Side-chain substitutions in a minibinder against a fungal hypersensitive response-inducing protein

The binder covered a patch of strands and loops on the hypersensitive response-inducing protein from Sordariomycetes. A Gln-Pro-Val-Thr stretch of strand ran through this surface and continued into a proline and a serine, with mostly polar loops alongside. The binder, a minibinder of 86 residues, met the patch with its first two helices.

Target sequence: MKFSVIFAAGASAAAMKRQDVVFKVSDFSAGCIPHSSQCLYSFGVLQPGTMEQTPVQCKAMATADGMGSLPEIQDGTCEQSSRTFTVTKSAEGLTLVVSQPVTPSSNQTGQHLIPNSELATSDEPNAIVQSYKGPPNFDLTSQ

Starting binder sequence: GSEAAEINAAVEEYSEEKIAQLKRLKARLPPELQQEAFNQYLSSYHRLMKKYGGRDITREELREYARELARIIRNIERKYRRALAQ

This is the structural model for those sequences.
């Protein structure tokens, strides 16, 4: 037998998951503040394809990780809104998840991976800090 | 328990009934319309949570919550009535 049943790897690469857009992010920014221990995430979020026209404003400030890198966020909040967010780190980059109640005890989430290629490191002025340089608008999808 | 706990339990039970109703309605729609209908619910429920979320509500507010949630479902059903008939 020359090959094994590793079609699961092929299935991962060839399998197309249906991803539904549940939120749209606008004016996304993220950056660590030069000469400070603090980093800021800031963005607007709205429900696409509805009468919702004014994005809900979401932000969080947290202490930078080592070497001035963007931190995880576990309890991000949005102004006057039941929507919340998290930012998690992985080898691939940062994953933004926005969550909203569908009942008092259950939520719908949408997510987007910010790849490492969209993160930049600045050494001006001798302060190495990480910031986001990718598209300011993107979709958050279910799954 | 307390009256607040009783009201919160009623809110939860009614909300679960209505989300189940929405899911059954959504399943009858063509696939290309299913997420659009759910996003309409999400947007409407977000507005409802601005009024009642994050606090205990009165029995009168419970009644209004129930009426508004039922209206959300009826509005979605009406918007997609033609698609549901096919």
């Amino acid at each position: 037998m020359k090959f094994s049943v590793i079609f699961a790897a092929g299935a991962s690469a060839a399998a197309m998951k249906r991803q539904d857009v549940v939120f749209k992010v606008s004016d996304f920014s993220a950056g660590c503040i030069p000469h400070s221990s603090q980093c800021l995430y800031s963005f607007g979020v709205l429900q696409p394809g509805t009468m919702e026209q004014t994005p809900v404003q979401c932000k969080a400030m947290a202490t930078a990780d080592g070497m001035g890198s963007l931190p995880e966020i576990q309890d991000g909040t949005c102004e006057q809104s039941s929507r919340t967010f998290t930012v998690t780190k992985s080898a691939e980059g940062l994953t933004l998840v926005v969550s909203q109640p569908v009942t008092p005890s259950s939520n719908q989430t949408g997510q987007h991976l910010i790849p490492n290629s969209e993160l930049a490191t600045s050494d001006e002025p001798n302060a190495i800090v990480q910031s986001y340089k990718g598209p300011p608008n993107f979709d958050l999808t279910s799954q | 328990g307390s009256e607040a706990a009783e009201i919160n339990a009623a809110v939860e039970e009614y909300s679960e009934e209505k989300i189940a109703q929405l899911k059954r309605l959504k399943a009858r729609l063509p696939p290309e319309l299913q997420q659009e209908a759910f996003n309409q619910y999400l947007s409407s429920y977000h507005r409802l949570m601005k009024k009642y979320g994050g606090r205990d509500i009165t029995r009168e507010e419970l009644r209004e919550y129930a009426r508004e949630l039922a209206r959300i479902i009826r509005n979605i059903e009406r918007k997609y009535r033609r698609a549901l008939a096919q």

Every structure and outcome here was computed, and none was measured in an assay. Each variant carried one substitution and was compared with the incumbent, the best design up to that point.

1. The predicted binding outlook for M49R was strongly negative. In the starting design, M49 of helix 2 rested against the target's S82 and P101. With arginine there, no reliable arrangement of the complex emerged, so there were no new contacts to inspect. Methionine offers a flexible, nonpolar surface to a proline ring, whereas arginine ends in a charged group that is costly to remove from water, which may explain the loss. The starting design remained the incumbent.

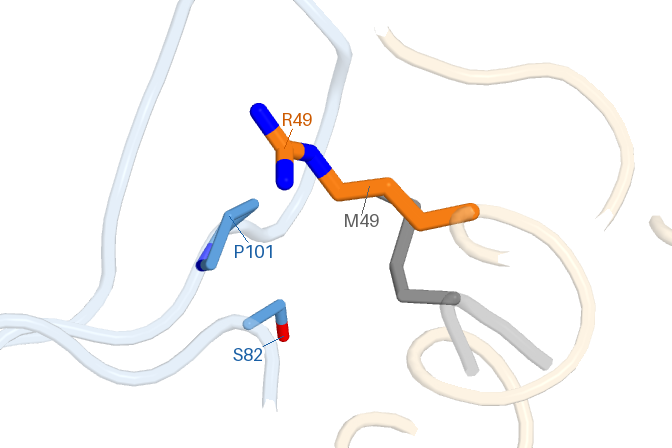
M49R near target S82 and P101, with the old side chain in gray, the new one in orange and the target's residues in blue. Each close-up shows one of several predicted models, with close polar atoms joined by dashes; the text follows the consensus of the predictions, so the two can differ.

2. The I19F substitution was predicted to stabilize binding. I19, on helix 1, had touched the target's T103, and phenylalanine kept that contact while also reaching V102. Its broad ring plausibly covered more of the strand's nonpolar surface than isoleucine could. The gain came despite lost packing elsewhere: the binder's F38 drew away from target V102, and its N39 and S43 no longer lay against target Q47. I19F was carried forward as the new incumbent.

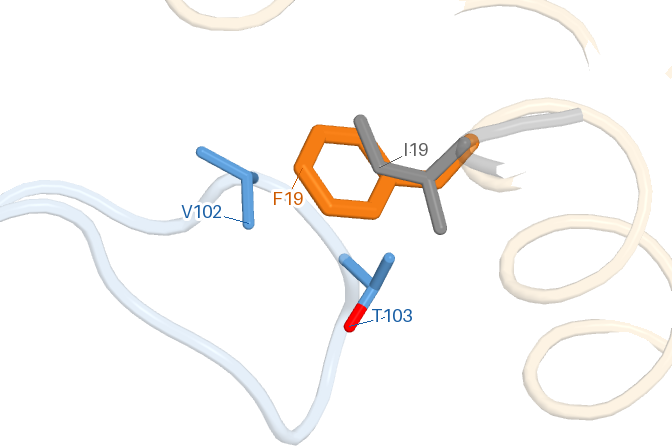
I19F beside target V102 and T103.

3. The binder with H46R was a far weaker predicted hit than the incumbent. H46, on helix 2, had formed a hydrogen bond to the target's S81 and nestled against R83 and Q100. The arginine variant could not be placed on the target with any confidence. A likely reason was that a compact, mostly neutral ring had given way to a long, positive side chain next to the target's own positive R83. Histidine was retained.

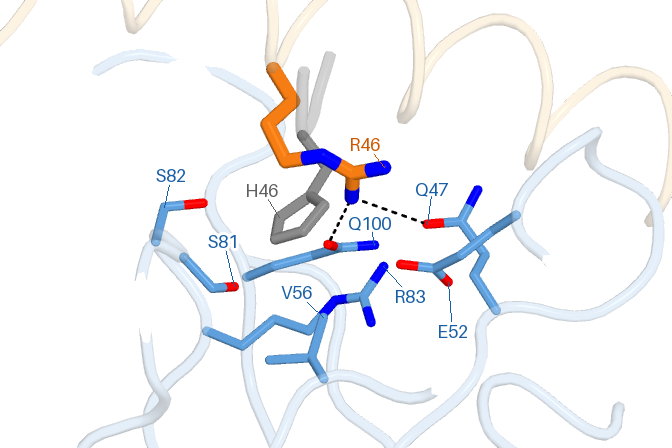
H46R among target Q47, E52, V56, S81, S82, R83 and Q100.

4. For the Y45L variant, modelled binding was much worse. Y45, on helix 2, had spanned the target's P101, V102 and T103, at the center of the covered surface. With leucine, the prediction settled on no dependable binding arrangement. Leucine is hydrophobic but shorter than tyrosine, with neither a flat ring nor a hydroxyl, so the result suggested that nonpolar character alone was insufficient here. The incumbent stood.

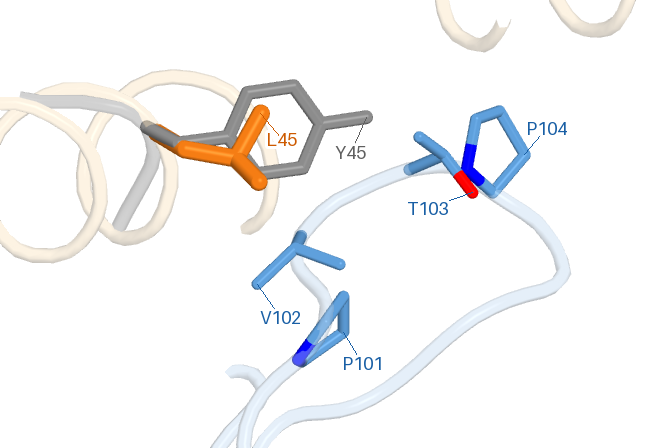
Y45L, with the variant laid onto the earlier design's pose, near target P101, V102, T103 and P104.

5. The V11L mutant looked like a large step backward in predicted binding. On helix 1, valine and leucine alike only grazed the target's P104, and the differences lay elsewhere. New hydrogen bonds ran from the binder's E16 to target S106, and from its Q35 and N39 to the target backbone at V21 and P48, respectively. Meanwhile, binder E12 lost a hydrogen bond to target S105, and binder L42 lost both its backbone hydrogen bond to target Q100 and its contact with Q108. The larger side chain may have altered how the helices sat, although its own contacts did not explain the decline. Valine was kept.

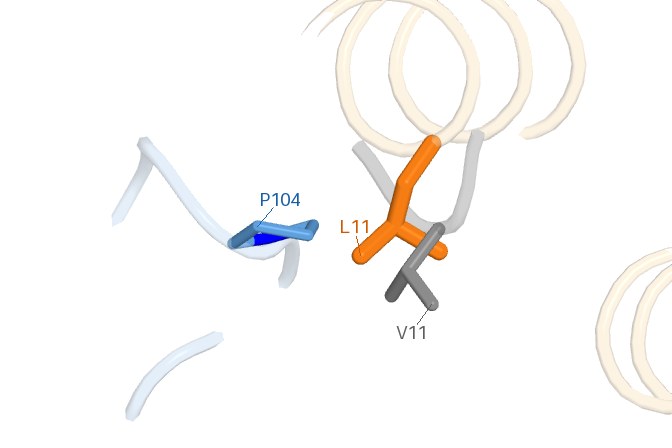
V11L next to target P104.

6. For M49Q, the computed binding outlook was negative. In the incumbent, M49 of helix 2 touched only the target's P101, while glutamine touched both P101 and S82. Wider contact therefore did not mean a better design. Glutamine is close to methionine in length, but its polar amide is probably a poorer partner for a proline ring. Together with the larger penalty for arginine, this suggested a preference for a nonpolar side chain, and methionine stayed.

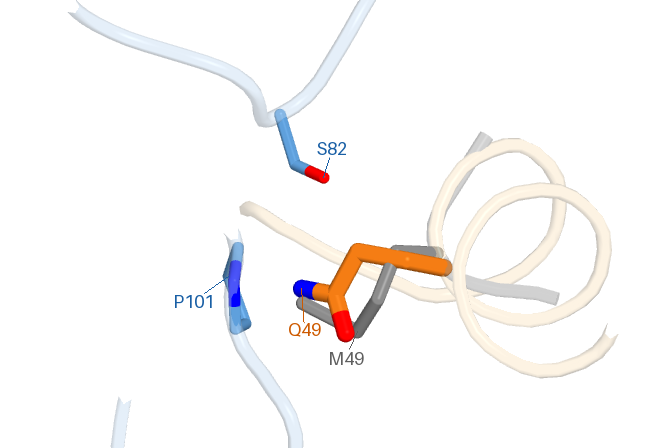
M49Q alongside target S82 and P101.

7. The Y45E substitution was predicted to be strongly destabilizing for binding. Where tyrosine had covered the target's P101, V102 and T103, glutamate only brushed P101, and the binder adopted another orientation. A short, negatively charged side chain offers little to a largely nonpolar stretch of strand, and the loss of the ring probably left helix 2 without an important support. The variant was discarded.

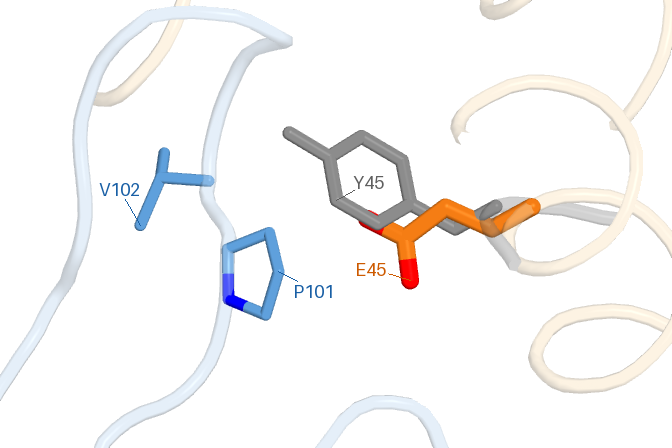
Y45E, with the old binder laid onto the new pose, near target P101 and V102.

8. The binder with Q34V was predicted to be a much weaker hit than the incumbent. Neither glutamine nor valine at this helix 2 position made a consistent contact with the target, yet the binder moved on the surface. The contacts thus offered no explanation. Valine branches close to the backbone and suits helices less well than glutamine, so an effect on the binder's own structure was possible, though unproven. Glutamine was retained.

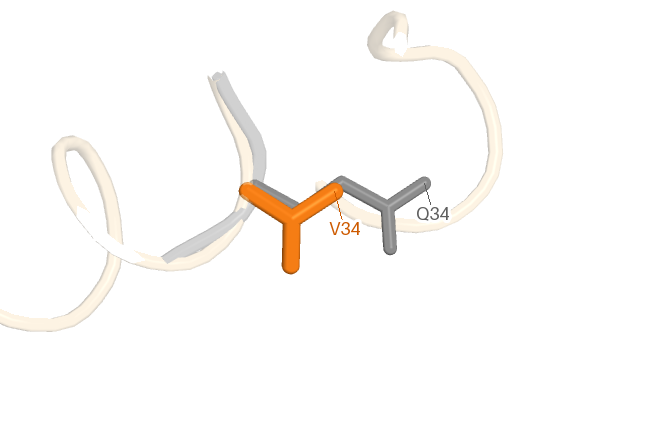
Q34V, with the old binder laid onto the new pose and no target residue close enough to be drawn.

9. For the F38Y variant, the interface was predicted to bind better. F38, on helix 2, had lain against the target's Q108. Tyrosine preserved that contact and added a hydrogen bond to the same residue. Nearby, binder L42 gained contact with target V22, and binder S43 exchanged a backbone hydrogen bond to target Q47 for packing against it. The improvement plausibly came from giving the glutamine's amide a polar partner without sacrificing the ring. The design with I19F+F38Y became the incumbent.

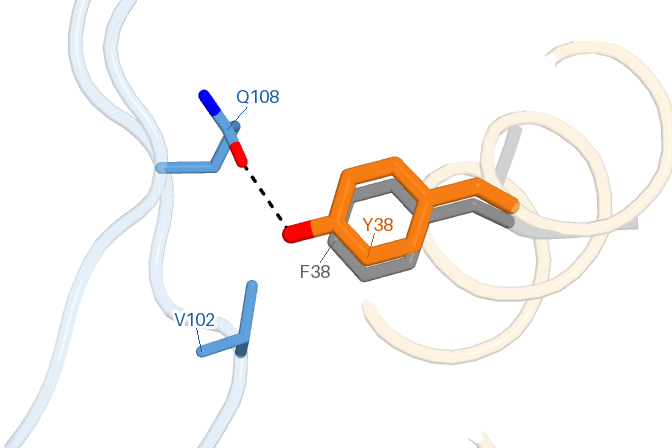
F38Y beside target V102 and Q108.

10. The Y45F mutant appeared to be a major setback for modelled binding. Phenylalanine still covered the target's P101, V102 and T103, just as tyrosine had. However, binder E12 and N39 lost their hydrogen bonds to the target backbone at S105 and V21, respectively, and binder L42 parted from target V22. Only a hydroxyl had been removed, and it had shown no hydrogen bond to the target, so the local contacts did not account for so large an effect. The hydroxyl may have helped to seat the binder as a whole. Tyrosine stayed.

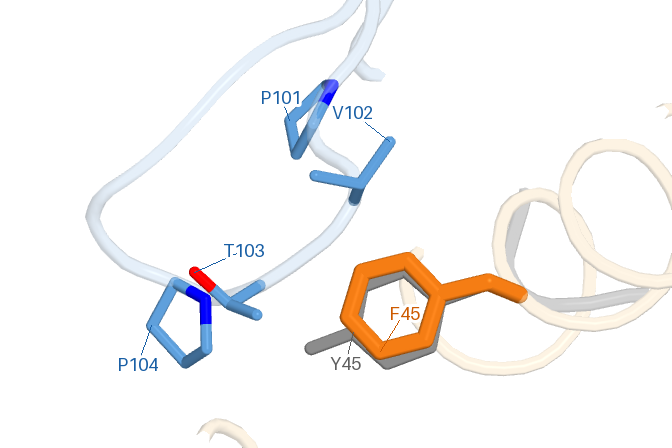
Y45F over target P101, V102, T103 and P104.

11. Y45I had a very poor predicted binding outlook. Isoleucine kept contact with the target's V102 but gave up P101 and T103. Its neighbors adjusted, with binder M49 reaching target T103 and P104 and binder H46 forming a hydrogen bond to target R83. The contacts of binder E12, N39 and L42 that had vanished with phenylalanine vanished again. A small, branched side chain apparently could not stand in for tyrosine, even with help from adjacent residues, and the incumbent was unchanged.

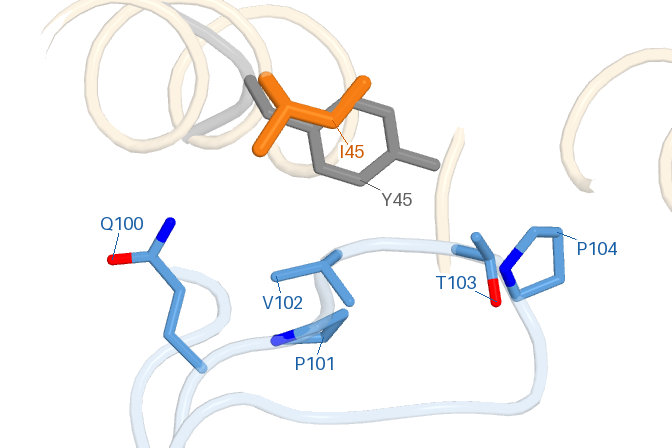
Y45I near target Q100, P101, V102, T103 and P104.

12. The computed verdict on E12Y was that it greatly destabilized binding. E12, on helix 1, had touched the target's P104 and formed hydrogen bonds to both the backbone and the side chain of S105. Tyrosine lay against both residues but made no such bonds. Binder E16 gained hydrogen bonds to target T103 and S105, along with packing on T103, while binder S15, N39 and L42 lost contacts with target T103, V21 and V22, respectively. A carboxylate can accept hydrogen bonds through both oxygens, which probably suited this loop better than a bulky ring. Glutamate was kept.

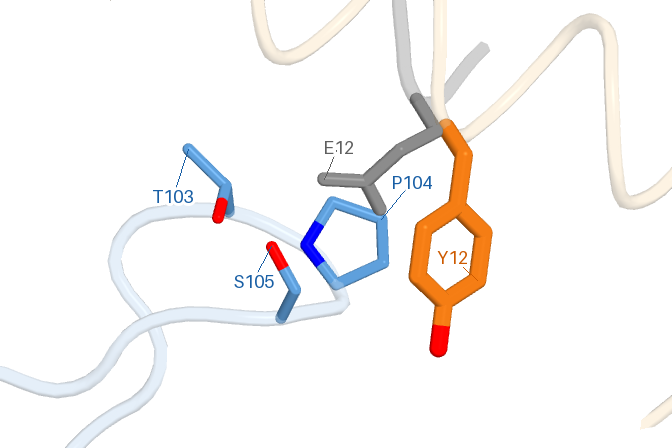
E12Y next to target T103, P104 and S105.

13. With Y41L, the binder was a far weaker hit than the incumbent in the prediction. Y41, on helix 2, had rested against the target's V102 and formed a hydrogen bond to its backbone. Leucine held no lasting contact with the target, and the binder docked in another way. It lacks both the reach and the hydroxyl of tyrosine, and this variant could not show which loss mattered more. It was not adopted.

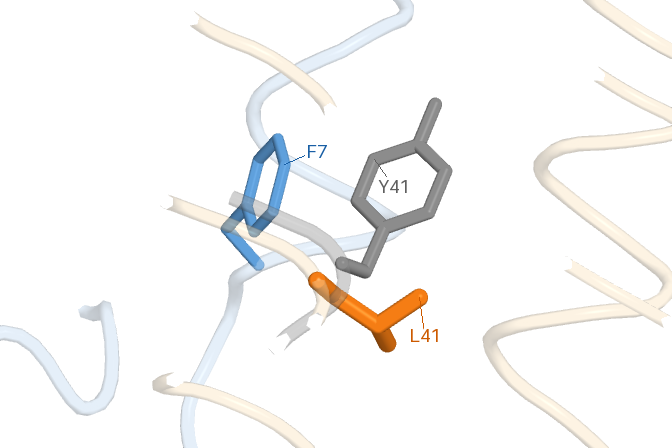
Y41L, with the old binder laid onto the new pose, near target F7.

14. The Y45R variant was expected to bind worse. Of the target residues that tyrosine had covered, P101, V102 and T103, arginine touched only V102, and the binder took up a different position. The penalty was smaller than for the other replacements of Y45, for reasons the contacts did not reveal. Like them, arginine lacked the combination of ring and hydroxyl that this position seemed to prefer. The incumbent was retained.

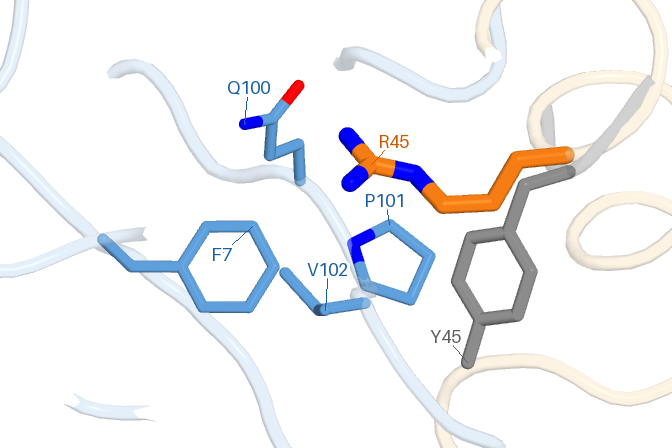
Y45R, with the old binder laid onto the new pose, near target F7, Q100, P101 and V102.

15. The L42Q mutant looked like a substantial step backward in computed binding. L42, on helix 2, had fitted among the target's V22, Q47 and Q108, with its backbone hydrogen-bonded to Q100. Glutamine made no persistent contact, and the complex was arranged differently. Although glutamines lined this site, leucine probably met their nonpolar stems as well as the valine, a role for which a polar amide was poorly suited. Leucine stayed.

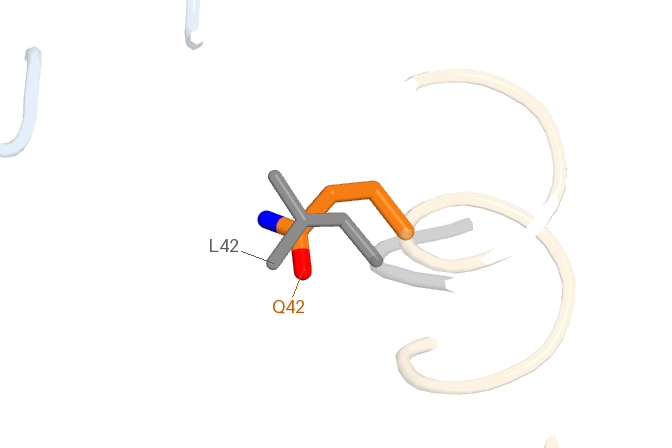
L42Q, with the old binder laid onto the new pose and no target residue near enough to be drawn.

16. The predicted outlook for binding with F19Q was strongly negative. F19 had covered the target's V102 and T103, whereas glutamine kept no regular contact and the binder was displaced. Helix 1 engaged differently: binder N8 and V11 met target S105 and P104, and binder E12 formed a hydrogen bond to target T103. At the same time, E12 and binder S15 left target P104, and E12 lost its bond to the backbone of S105. The order of phenylalanine above isoleucine above glutamine suggested that this position rewarded a large nonpolar surface. Phenylalanine was kept.

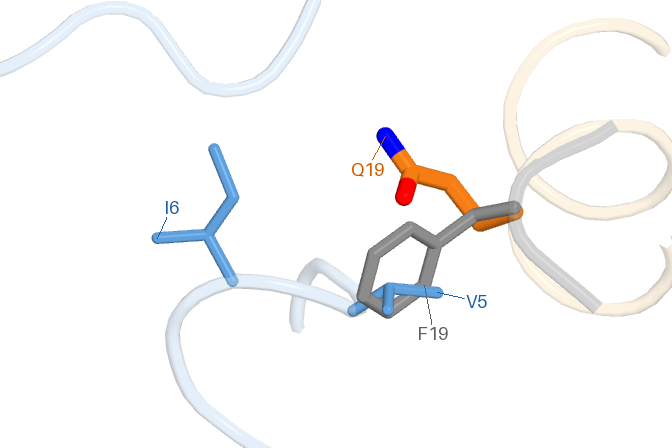
F19Q, with the old binder laid onto the new pose, near target V5 and I6.

The best design overall carried I19F+F38Y. It was predicted to bind far better than the starting design, and its interface was modelled with confidence.

Final binder sequence: GSEAAEINAAVEEYSEEKFAQLKRLKARLPPELQQEAYNQYLSSYHRLMKKYGGRDITREELREYARELARIIRNIERKYRRALAQ

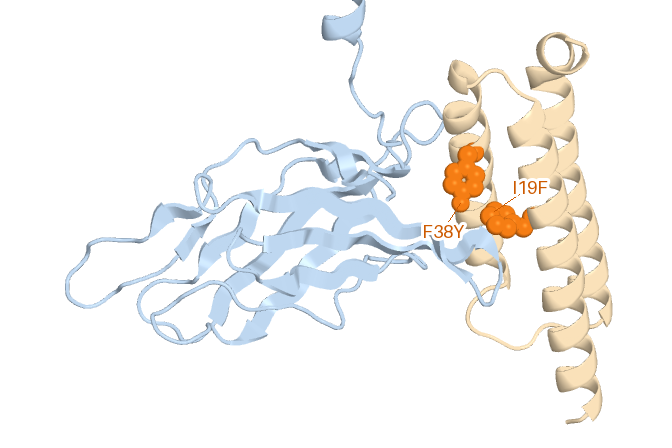
The whole final complex, with the target in pale blue, the binder in pale orange and the side chains that differ from the start as orange spheres.

Against this target, the predictions favored aromatic cover for the strand from P101 to T103. On the binder, that meant phenylalanine at position 19, tyrosine at 41 to bond with the target backbone at V102, and tyrosine at 45, where even phenylalanine fell far short. They also favored nonpolar side chains beside these rings, with leucine at binder position 42 against target V22, Q47 and Q108, and methionine at 49 against target P101.

Around that center, the predictions favored well-matched hydrogen-bonding groups: binder E12 for target S105, binder Y38 for target Q108, and binder H46 for target S81. The changes to avoid were replacing Y41 or Y45, placing polar side chains at binder positions 19, 42 or 49, introducing arginine at 46 near target R83, and exchanging the carboxylate at 12 for a ring. Positions with little or no target contact also called for caution, since V11L and Q34V were both predicted to weaken binding sharply.